The target is a class I SAM-dependent methyltransferase from Streptomyces. The site combines two helical stretches with nearby strands and loops, and the binder is a nanobody.

Target sequence: MALGGITKQATGFLARAYDSLSRPLHPSVAELIGRNIRSADGPWLEPFNGQHARQRMFRSLVGAVRPAALFESGSYRGASTRFLWHVSGKPVYTAEKNPNFARYVAREFRHVPEVKVLNHDSRDALQLLHSGGHIASSEPFLCYLDAHWNADIPLRDEVAFVLRNWPLSVIVIDDFKVPDDDGYGFDVYGRTELSLAYLGQAVGDSDILWPSCPARAETGYRRGCVVLASPKLAAIVGELPELRRIPGLTVTG

Starting nanobody: EVQLVESGGGLVQPGGSLRLSCAASRFKVSIAYMYWVRQAPGKGLEWVSEIERDGGDTKYPDSVKGRFTISRDNAKNTLYLQMNSLRPEDTAVYYCAAKILIWYTADGDDYKIYRGQGTLVTVSS

This is the structural model for those sequences.
Amino acid sequence: MALGGITKQATGFLARAYDSLSRPLHPSVAELIGRNIRSADGPWLEPFNGQHARQRMFRSLVGAVRPAALFESGSYRGASTRFLWHVSGKPVYTAEKNPNFARYVAREFRHVPEVKVLNHDSRDALQLLHSGGHIASSEPFLCYLDAHWNADIPLRDEVAFVLRNWPLSVIVIDDFKVPDDDGYGFDVYGRTELSLAYLGQAVGDSDILWPSCPARAETGYRRGCVVLASPKLAAIVGELPELRRIPGLTVTG
Amino acid sequence: EVQLVESGGGLVQPGGSLRLSCAASRFKVSIAYMYWVRQAPGKGLEWVSEIERDGGDTKYPDSVKGRFTISRDNAKNTLYLQMNSLRPEDTAVYYCAAKILIWYTADGDDYKIYRGQGTLVTVSS
């Protein structure tokens, strides 16, 4: 048993207890707990739930879109944040509502000025980034949206806001229903499936793309995703081999 | 373009009351530290009240404590200052201000500060 001084079973319990805390811990304590929890939770703590095809998809998106900045909702422990920064070399704005995770990630990236941690709800973070002029609307912008839980699902608001304010944007939404591959898991909140039907008119005139990799060939937790490409980026994104369209699929509003 | 627009200023007699409003746009007042500051004729800026983000804890200097009450209405995205027992020395232009945490940095927290154009309060006979 490799030791950070804690067994895997005990670390898993601490991870679940830590995730439920709403009050901030001292940053040094939060960092220590977060570091040890990362090693215990398997692929969930790896970038994009340990999905290697998803990682390749993001590399291809970054290469094709050449974003001036990236946004991530839900930093959690920073695995996806680290990946986004490594593949892009560009500013990564990551929103984390939980102050303990926000402080932990900020300390983790204390020597990486390109990573900015916004301790806010993702909708407020996007508003601040836009009104402050931190991400120019004329520049390509890549968003990874994964901050959804409970009855307050921010996703429709996030999508609408990004597409309205950044016409050169691409949005990747995780834990999303893939209509023709039920091997991919997705989130359900009450009676609401995280799906195209949920997004409705928020997608606007964006192009809608899906993973080319079938769920059975993917690694990790095999969570679905969707990619929304603004019209000016649709051709470039649509030609990527990691992405596909589903013919005849439309959004009923 | 964050905007703060004050209103409710005017002429009032000593001992009177007045309520100022500050309508905020392009950010939620609940995520910011909100302030009222004032500038009396020929003087510098003086903070008058603070309400903390989320929790709503309030702070006042001794010069106004017990007479002024800061509050906010998150649904209307509006900050208020209730001013009672007004005195001639309260005559000033009153500004609404917001201090918003933007992100954490290596050297600490990065804040952005916004201020409105102000509303004039005159307390005189």
């Amino acid at each position: 048993m490799a030791l950070g001084g804690i067994t895997k079973q005990a670390t898993g319990f601490l991870a679940r207890a830590y995730d439920s805390l709403s009050r901030p811990l001292h940053p040094s304590v939060a960092e220590l707990i977060g570091r040890n929890i990362r090693s215990a939770d398997g692929p969930w703590l790896e970038p994009f739930n340990g999905q290697h095809a998803r990682q390749r998809m993001f590399r291809s998106l970054v290469g094709a879109v050449r974003p001036a900045a990236l946004f991530e909702s839900g930093s959690y422990r920073g695995a996806s944040t680290r990946f986004l920064w490594h593949v892009s070399g560009k500013p990564v704005y990551t929103a984390e509502k939980n102050p303990n995770f926000a402080r932990y990630v900020a300390r983790e990236f204390r020597h990486v000025p390109e990573v900015k941690v916004l301790n806010h709800d993702s909708r407020d973070a996007l508003q601040l980034l836009h009104s402050g002029g931190h991400i120019a609307s004329s520049e390509p912008f890549l968003c990874y949206l994964d901050a959804h839980w409970n009855a307050d699902i921010p996703l429709r608001d996030e999508v609408a806001f990004v597409l309205r304010n950044w016409p050169l944007s691409v949005i990747v939404i995780d834990d999303f229903k893939v209509p023709d591959d039920d091997g991919y898991g997705f989130d359900v909140y009450g009676r609401t499936e995280l799906s195209l039907a949920y997004l409705g008119q928020a997608v606007g005139d964006s192009d809608i793309l899906w993973p080319s990799c079938p769920a059975r060939a993917e690694t990790g937790y095999r969570r679905g995703c969707v990619v929304l490409a603004s019209p000016k980026l649709a051709a470039i994104v649509g030609e990527l081999p990691e992405l596909r369209r589903i013919p005849g699929l439309t959004v009923t509003g | 373009e964050v905007q703060l627009v004050e209103s409710g200023g005017g002429l009032v007699q000593p001992g009177g009351s007045l309520r100022l409003s500050c309508a905020a746009s392009r950010f939620k007042v609940s995520i910011a530290y909100m302030y009222w500051v004032r500038q009396a004729p020929g003087k510098g800026l003086e903070w008058v009240s603070e309400i903390e983000r989320d929790g709503g804890d309030t702070k006042y200097p001794d010069s106004v404590k017990g007479r002024f009450t800061i509050s906010r209405d998150n649904a209307k995205n509006t900050l208020y200052l209730q001013m009672n027992s007004l005195r001639p020395e309260d005559t000033a232009v009153y500004y609404c201000a917001a201090k918003i945490l933007i992100w954490y940095t290596a050297d600490g927290d990065d804040y952005k500060i916004y201020r409105g154009q102000g509303t004039l309060v005159t307390v005189s006979s």

Residues are numbered sequentially along each chain, not by an antibody scheme. All structures and binding effects here are computed predictions, not laboratory measurements. Each variant is made from, and compared with, the best design so far, called the reference.

What does Ile31Thr do in the binder's CDR1, where isoleucine rests against target His120, Asp124 and Leu128? Predicted binding is weaker, so isoleucine stays. The variant has no reliable modelled pose, but a smaller, more polar side chain probably covers this patch less well.

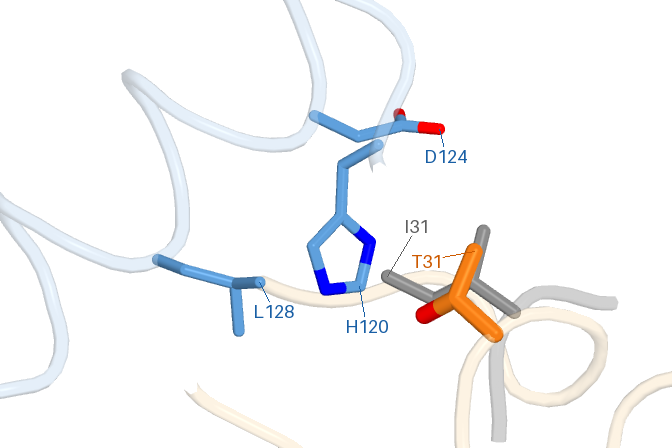
Ile31Thr is shown with the old side chain gray, the new one orange, and target His120, Asp124 and Leu128 blue. Here and below, any dashes link polar atoms that lie close in one sampled model; only those that persist from model to model count as bonds in the text.

How does Asp109Leu fare in CDR3, where aspartate forms a salt bridge with target Arg103? It comes out behind in the prediction and is dropped. Its placement is uncertain, though leucine's inability to pair with a positive charge is a plausible cause.

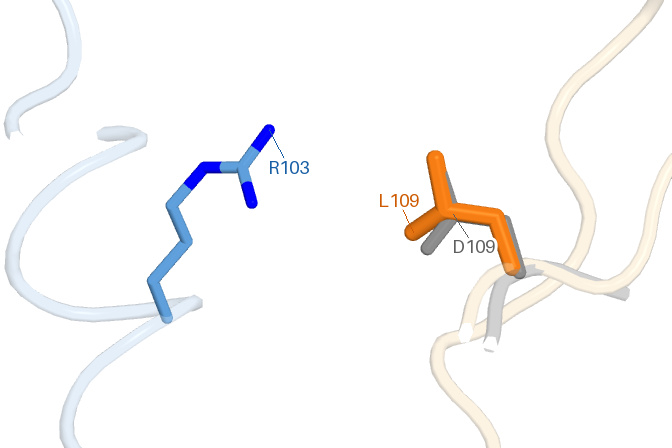
Asp109Leu is shown with target Arg103.

What about Asp110Tyr, at a neighboring binder residue with no steady target contact? The modelled interface improves, and this variant becomes the reference. The tyrosine just grazes target His134, suggesting that its longer, aromatic side chain reaches a surface aspartate misses.

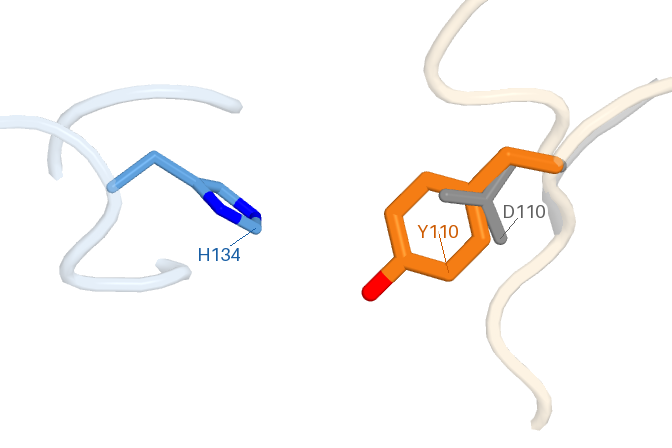
Asp110Tyr appears beside target His134.

What follows from Trp103Tyr in CDR3, where tryptophan lies against target Tyr93, Lys116, Leu118 and His134? The edit is predicted to weaken binding and is set aside. Tyrosine keeps the first three contacts, while His134 now meets binder Ile102. A single ring seems too small to span both the strands and the histidine's loop.

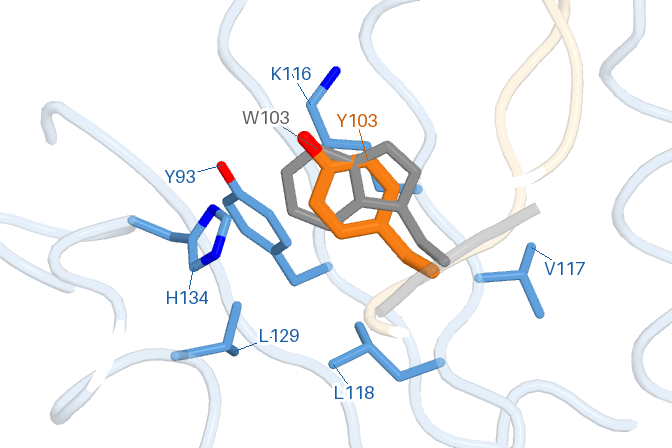
Trp103Tyr is drawn among target Tyr93, Lys116, Leu118 and His134.

What happens with Phe27Tyr in CDR1, where phenylalanine only brushes target Gln127 and Leu128? The modelled interface deteriorates, and phenylalanine stays. Tyrosine makes no consistent contact, and binder Arg26 loses a backbone hydrogen bond to target Ser131. The added hydroxyl may shift how the loop sits.

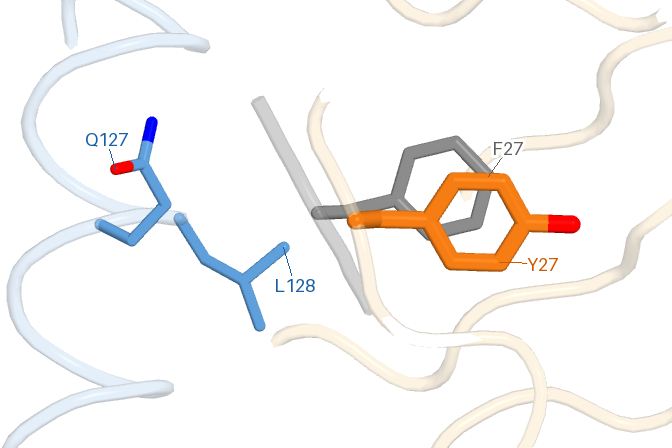
Phe27Tyr is shown with target Gln127 and Leu128.

How does Ile31His affect the binder's contact with target His120, Asp124 and Leu128? Predicted binding is far weaker, and the reference stands. No dependable pose emerges, but a flat, polar ring is probably a poor substitute for a branched hydrocarbon here.

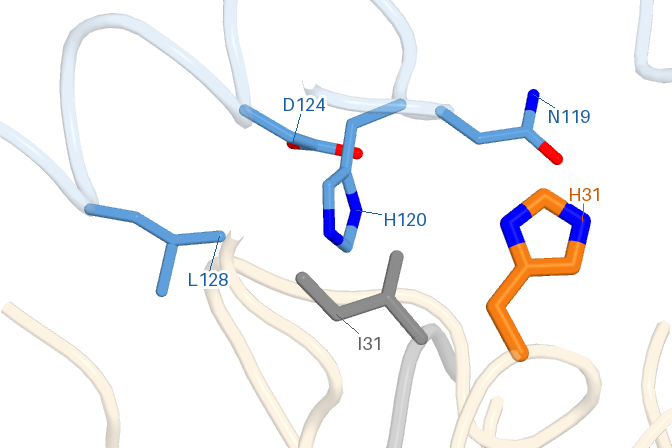
Ile31His appears with target Asn119, His120, Asp124 and Leu128.

What is the effect of Arg26His in CDR1, where the arginine's backbone hydrogen-bonds to target Gln127 and Ser131? The prediction is essentially unchanged, and the reference keeps arginine. Histidine retains only the bond to Ser131. Since these contacts use the backbone, the side chain may matter little.

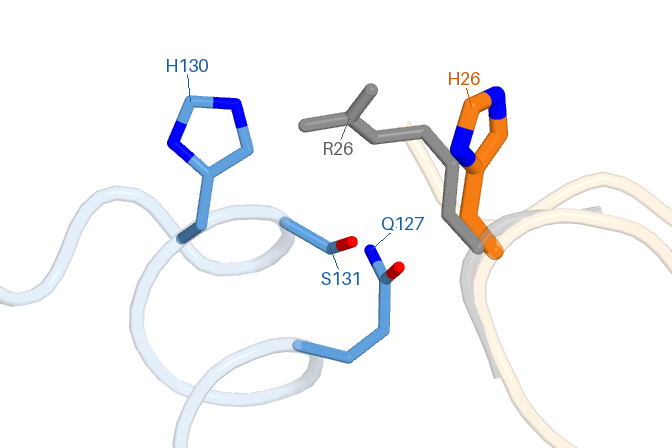
Arg26His is drawn near target Gln127, His130 and Ser131.

Where does Ile102Val rank, given that this CDR3 isoleucine leans on target Leu128? It comes out behind in the prediction and is not kept. Valine only skims target Val117, Leu118, His120 and Leu128. Binder Tyr104 also loses its hydrogen bond to target Asn119, and binder Asp109 its salt bridge with target Arg103. Removing one carbon may loosen the seating of the wider loop.

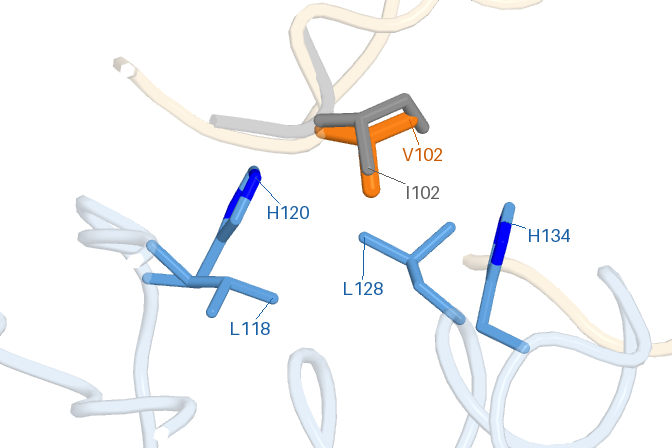
Ile102Val is shown among target Leu118, His120, Leu128 and His134.

What does Lys28Arg do in CDR1, where lysine lies against target Asp124 and forms a salt bridge with it? The edit is predicted to strengthen binding and joins Asp110Tyr in the reference. Arginine keeps the salt bridge. No new contact explains the gain, though its broad guanidinium group may pair better with the carboxylate.

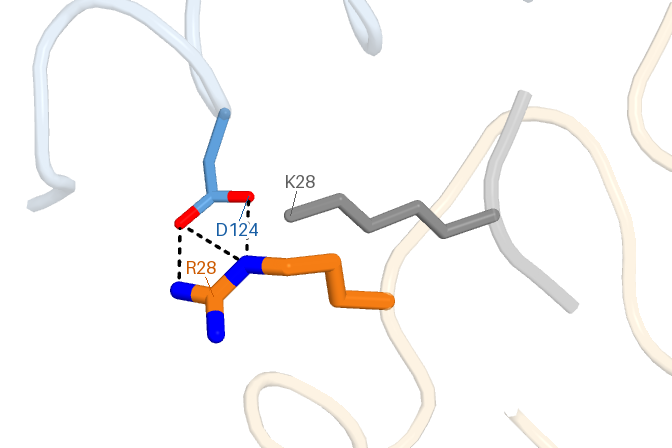
Lys28Arg appears with target Asp124.

With Arg28 in place, how does Trp103Tyr fare at the tryptophan's contact with target Tyr93, Lys116, Leu118 and His134? The modelled interface again deteriorates, so tryptophan remains. Tyrosine holds the three strand residues but misses His134, again suggesting insufficient reach.

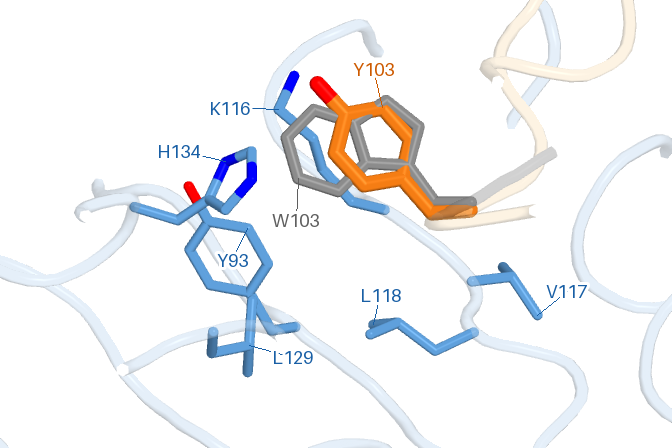
Trp103Tyr is shown with target Tyr93, Lys116, Leu118 and His134.

What does Ile31Thr do in this reference, where isoleucine still touches target His120, Asp124 and Leu128? The variant comes out far behind in the prediction and is dropped. Threonine touches only Asp124, and binder Ile102 loses contact with target Leu128. Ile31 therefore appears to support a nonpolar cluster shared by CDR1 and CDR3.

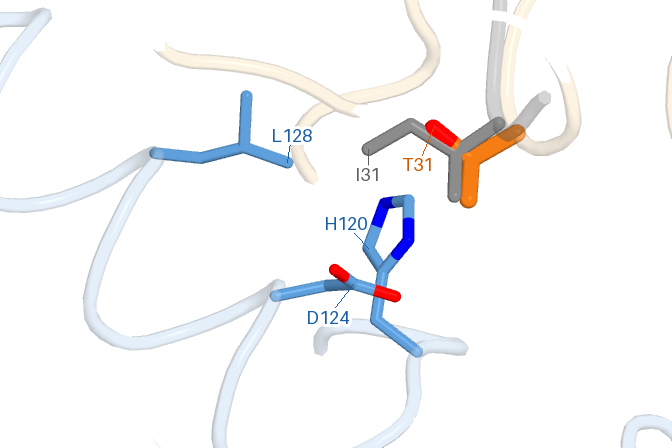
Ile31Thr is drawn beside target His120, Asp124 and Leu128.

What comes of Thr105Ser, at a CDR3 residue without a stable target contact? Predicted binding is stronger, and the edit is carried forward. Serine lightly touches target Val115 and Lys116, and binder Ala106 gains contacts with target His111 and Pro113, although binder Tyr104 loses its hydrogen bond to target Asn119. Shedding a methyl group may let the loop settle closer.

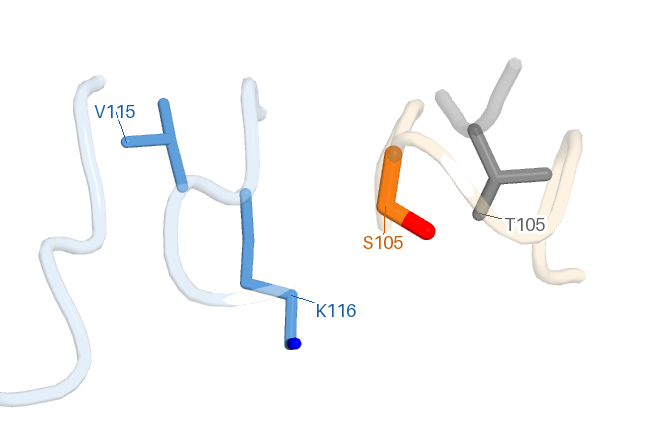
Thr105Ser appears with target Val115 and Lys116.

How does the binder respond to Trp103Ser, with tryptophan now covering target Tyr93, Lys116, Leu118, Leu129 and His134? The modelled interface deteriorates sharply, and the reference is retained. Serine touches only Lys116. A new hydrogen bond from binder Lys112 to the backbone of target Gly132 apparently cannot replace so much lost packing.

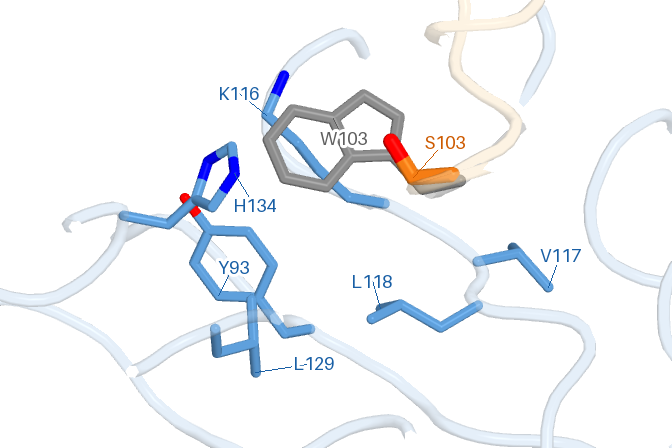
Trp103Ser is shown among target Tyr93, Lys116, Leu118, Leu129 and His134.

What does Ile102Tyr change where the binder's isoleucine meets target Leu128? Predicted binding is about level, so isoleucine stays. Tyrosine keeps Leu128 and adds target His134, while packing against target Val117 passes from binder Tyr104 to Trp103. Taken with the valine result, this suggests that reaching Leu128 matters and further bulk adds little.

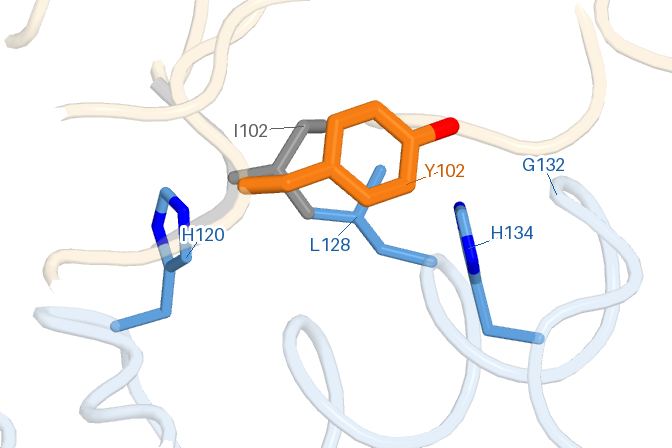
Ile102Tyr is drawn with target His120, Leu128, Gly132 and His134.

The best design overall carries Lys28Arg, Thr105Ser and Asp110Tyr. It comes out far ahead of the start in the prediction, with moderate confidence in its modelled interface.

Final nanobody: EVQLVESGGGLVQPGGSLRLSCAASRFRVSIAYMYWVRQAPGKGLEWVSEIERDGGDTKYPDSVKGRFTISRDNAKNTLYLQMNSLRPEDTAVYYCAAKILIWYSADGDYYKIYRGQGTLVTVSS

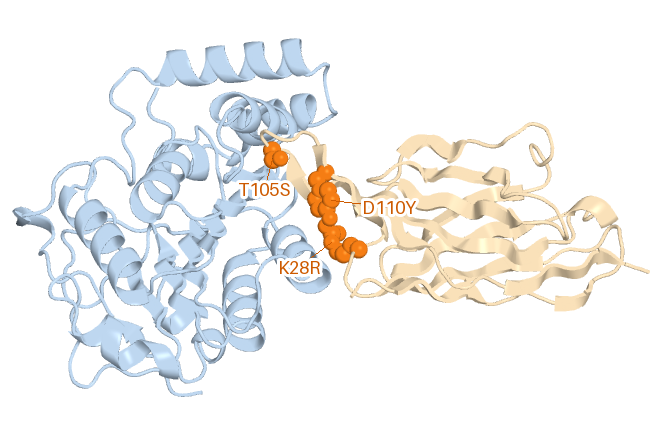
The final complex has the target in pale blue, the binder in pale orange, and the side chains that differ from the start as orange spheres.

What, then, does this target want from a binder? The predictions favor nonpolar packing around target Leu128, supplied by binder Ile31, Ile100 and Ile102, and a broad tryptophan at binder position 103 spanning target Tyr93, Lys116, Leu118 and His134. In the model, binder Leu101 and Tyr104 add backbone hydrogen bonds to target His120 and Val117, respectively, and Tyr104 also lies along a target helix, though no variant tests either residue.

Around that core, the predictions favor arginine at binder position 28 facing target Asp124, a small serine at 105, and tyrosine at 110 near target His134. They tolerate histidine at 26 and tyrosine at 102. They disfavor tyrosine at 27, valine at 102 and leucine at 109, although the Asp109 salt bridge is absent from the final model. The largest predicted losses come from polar replacements for Ile31 and from cutting Trp103 down to serine.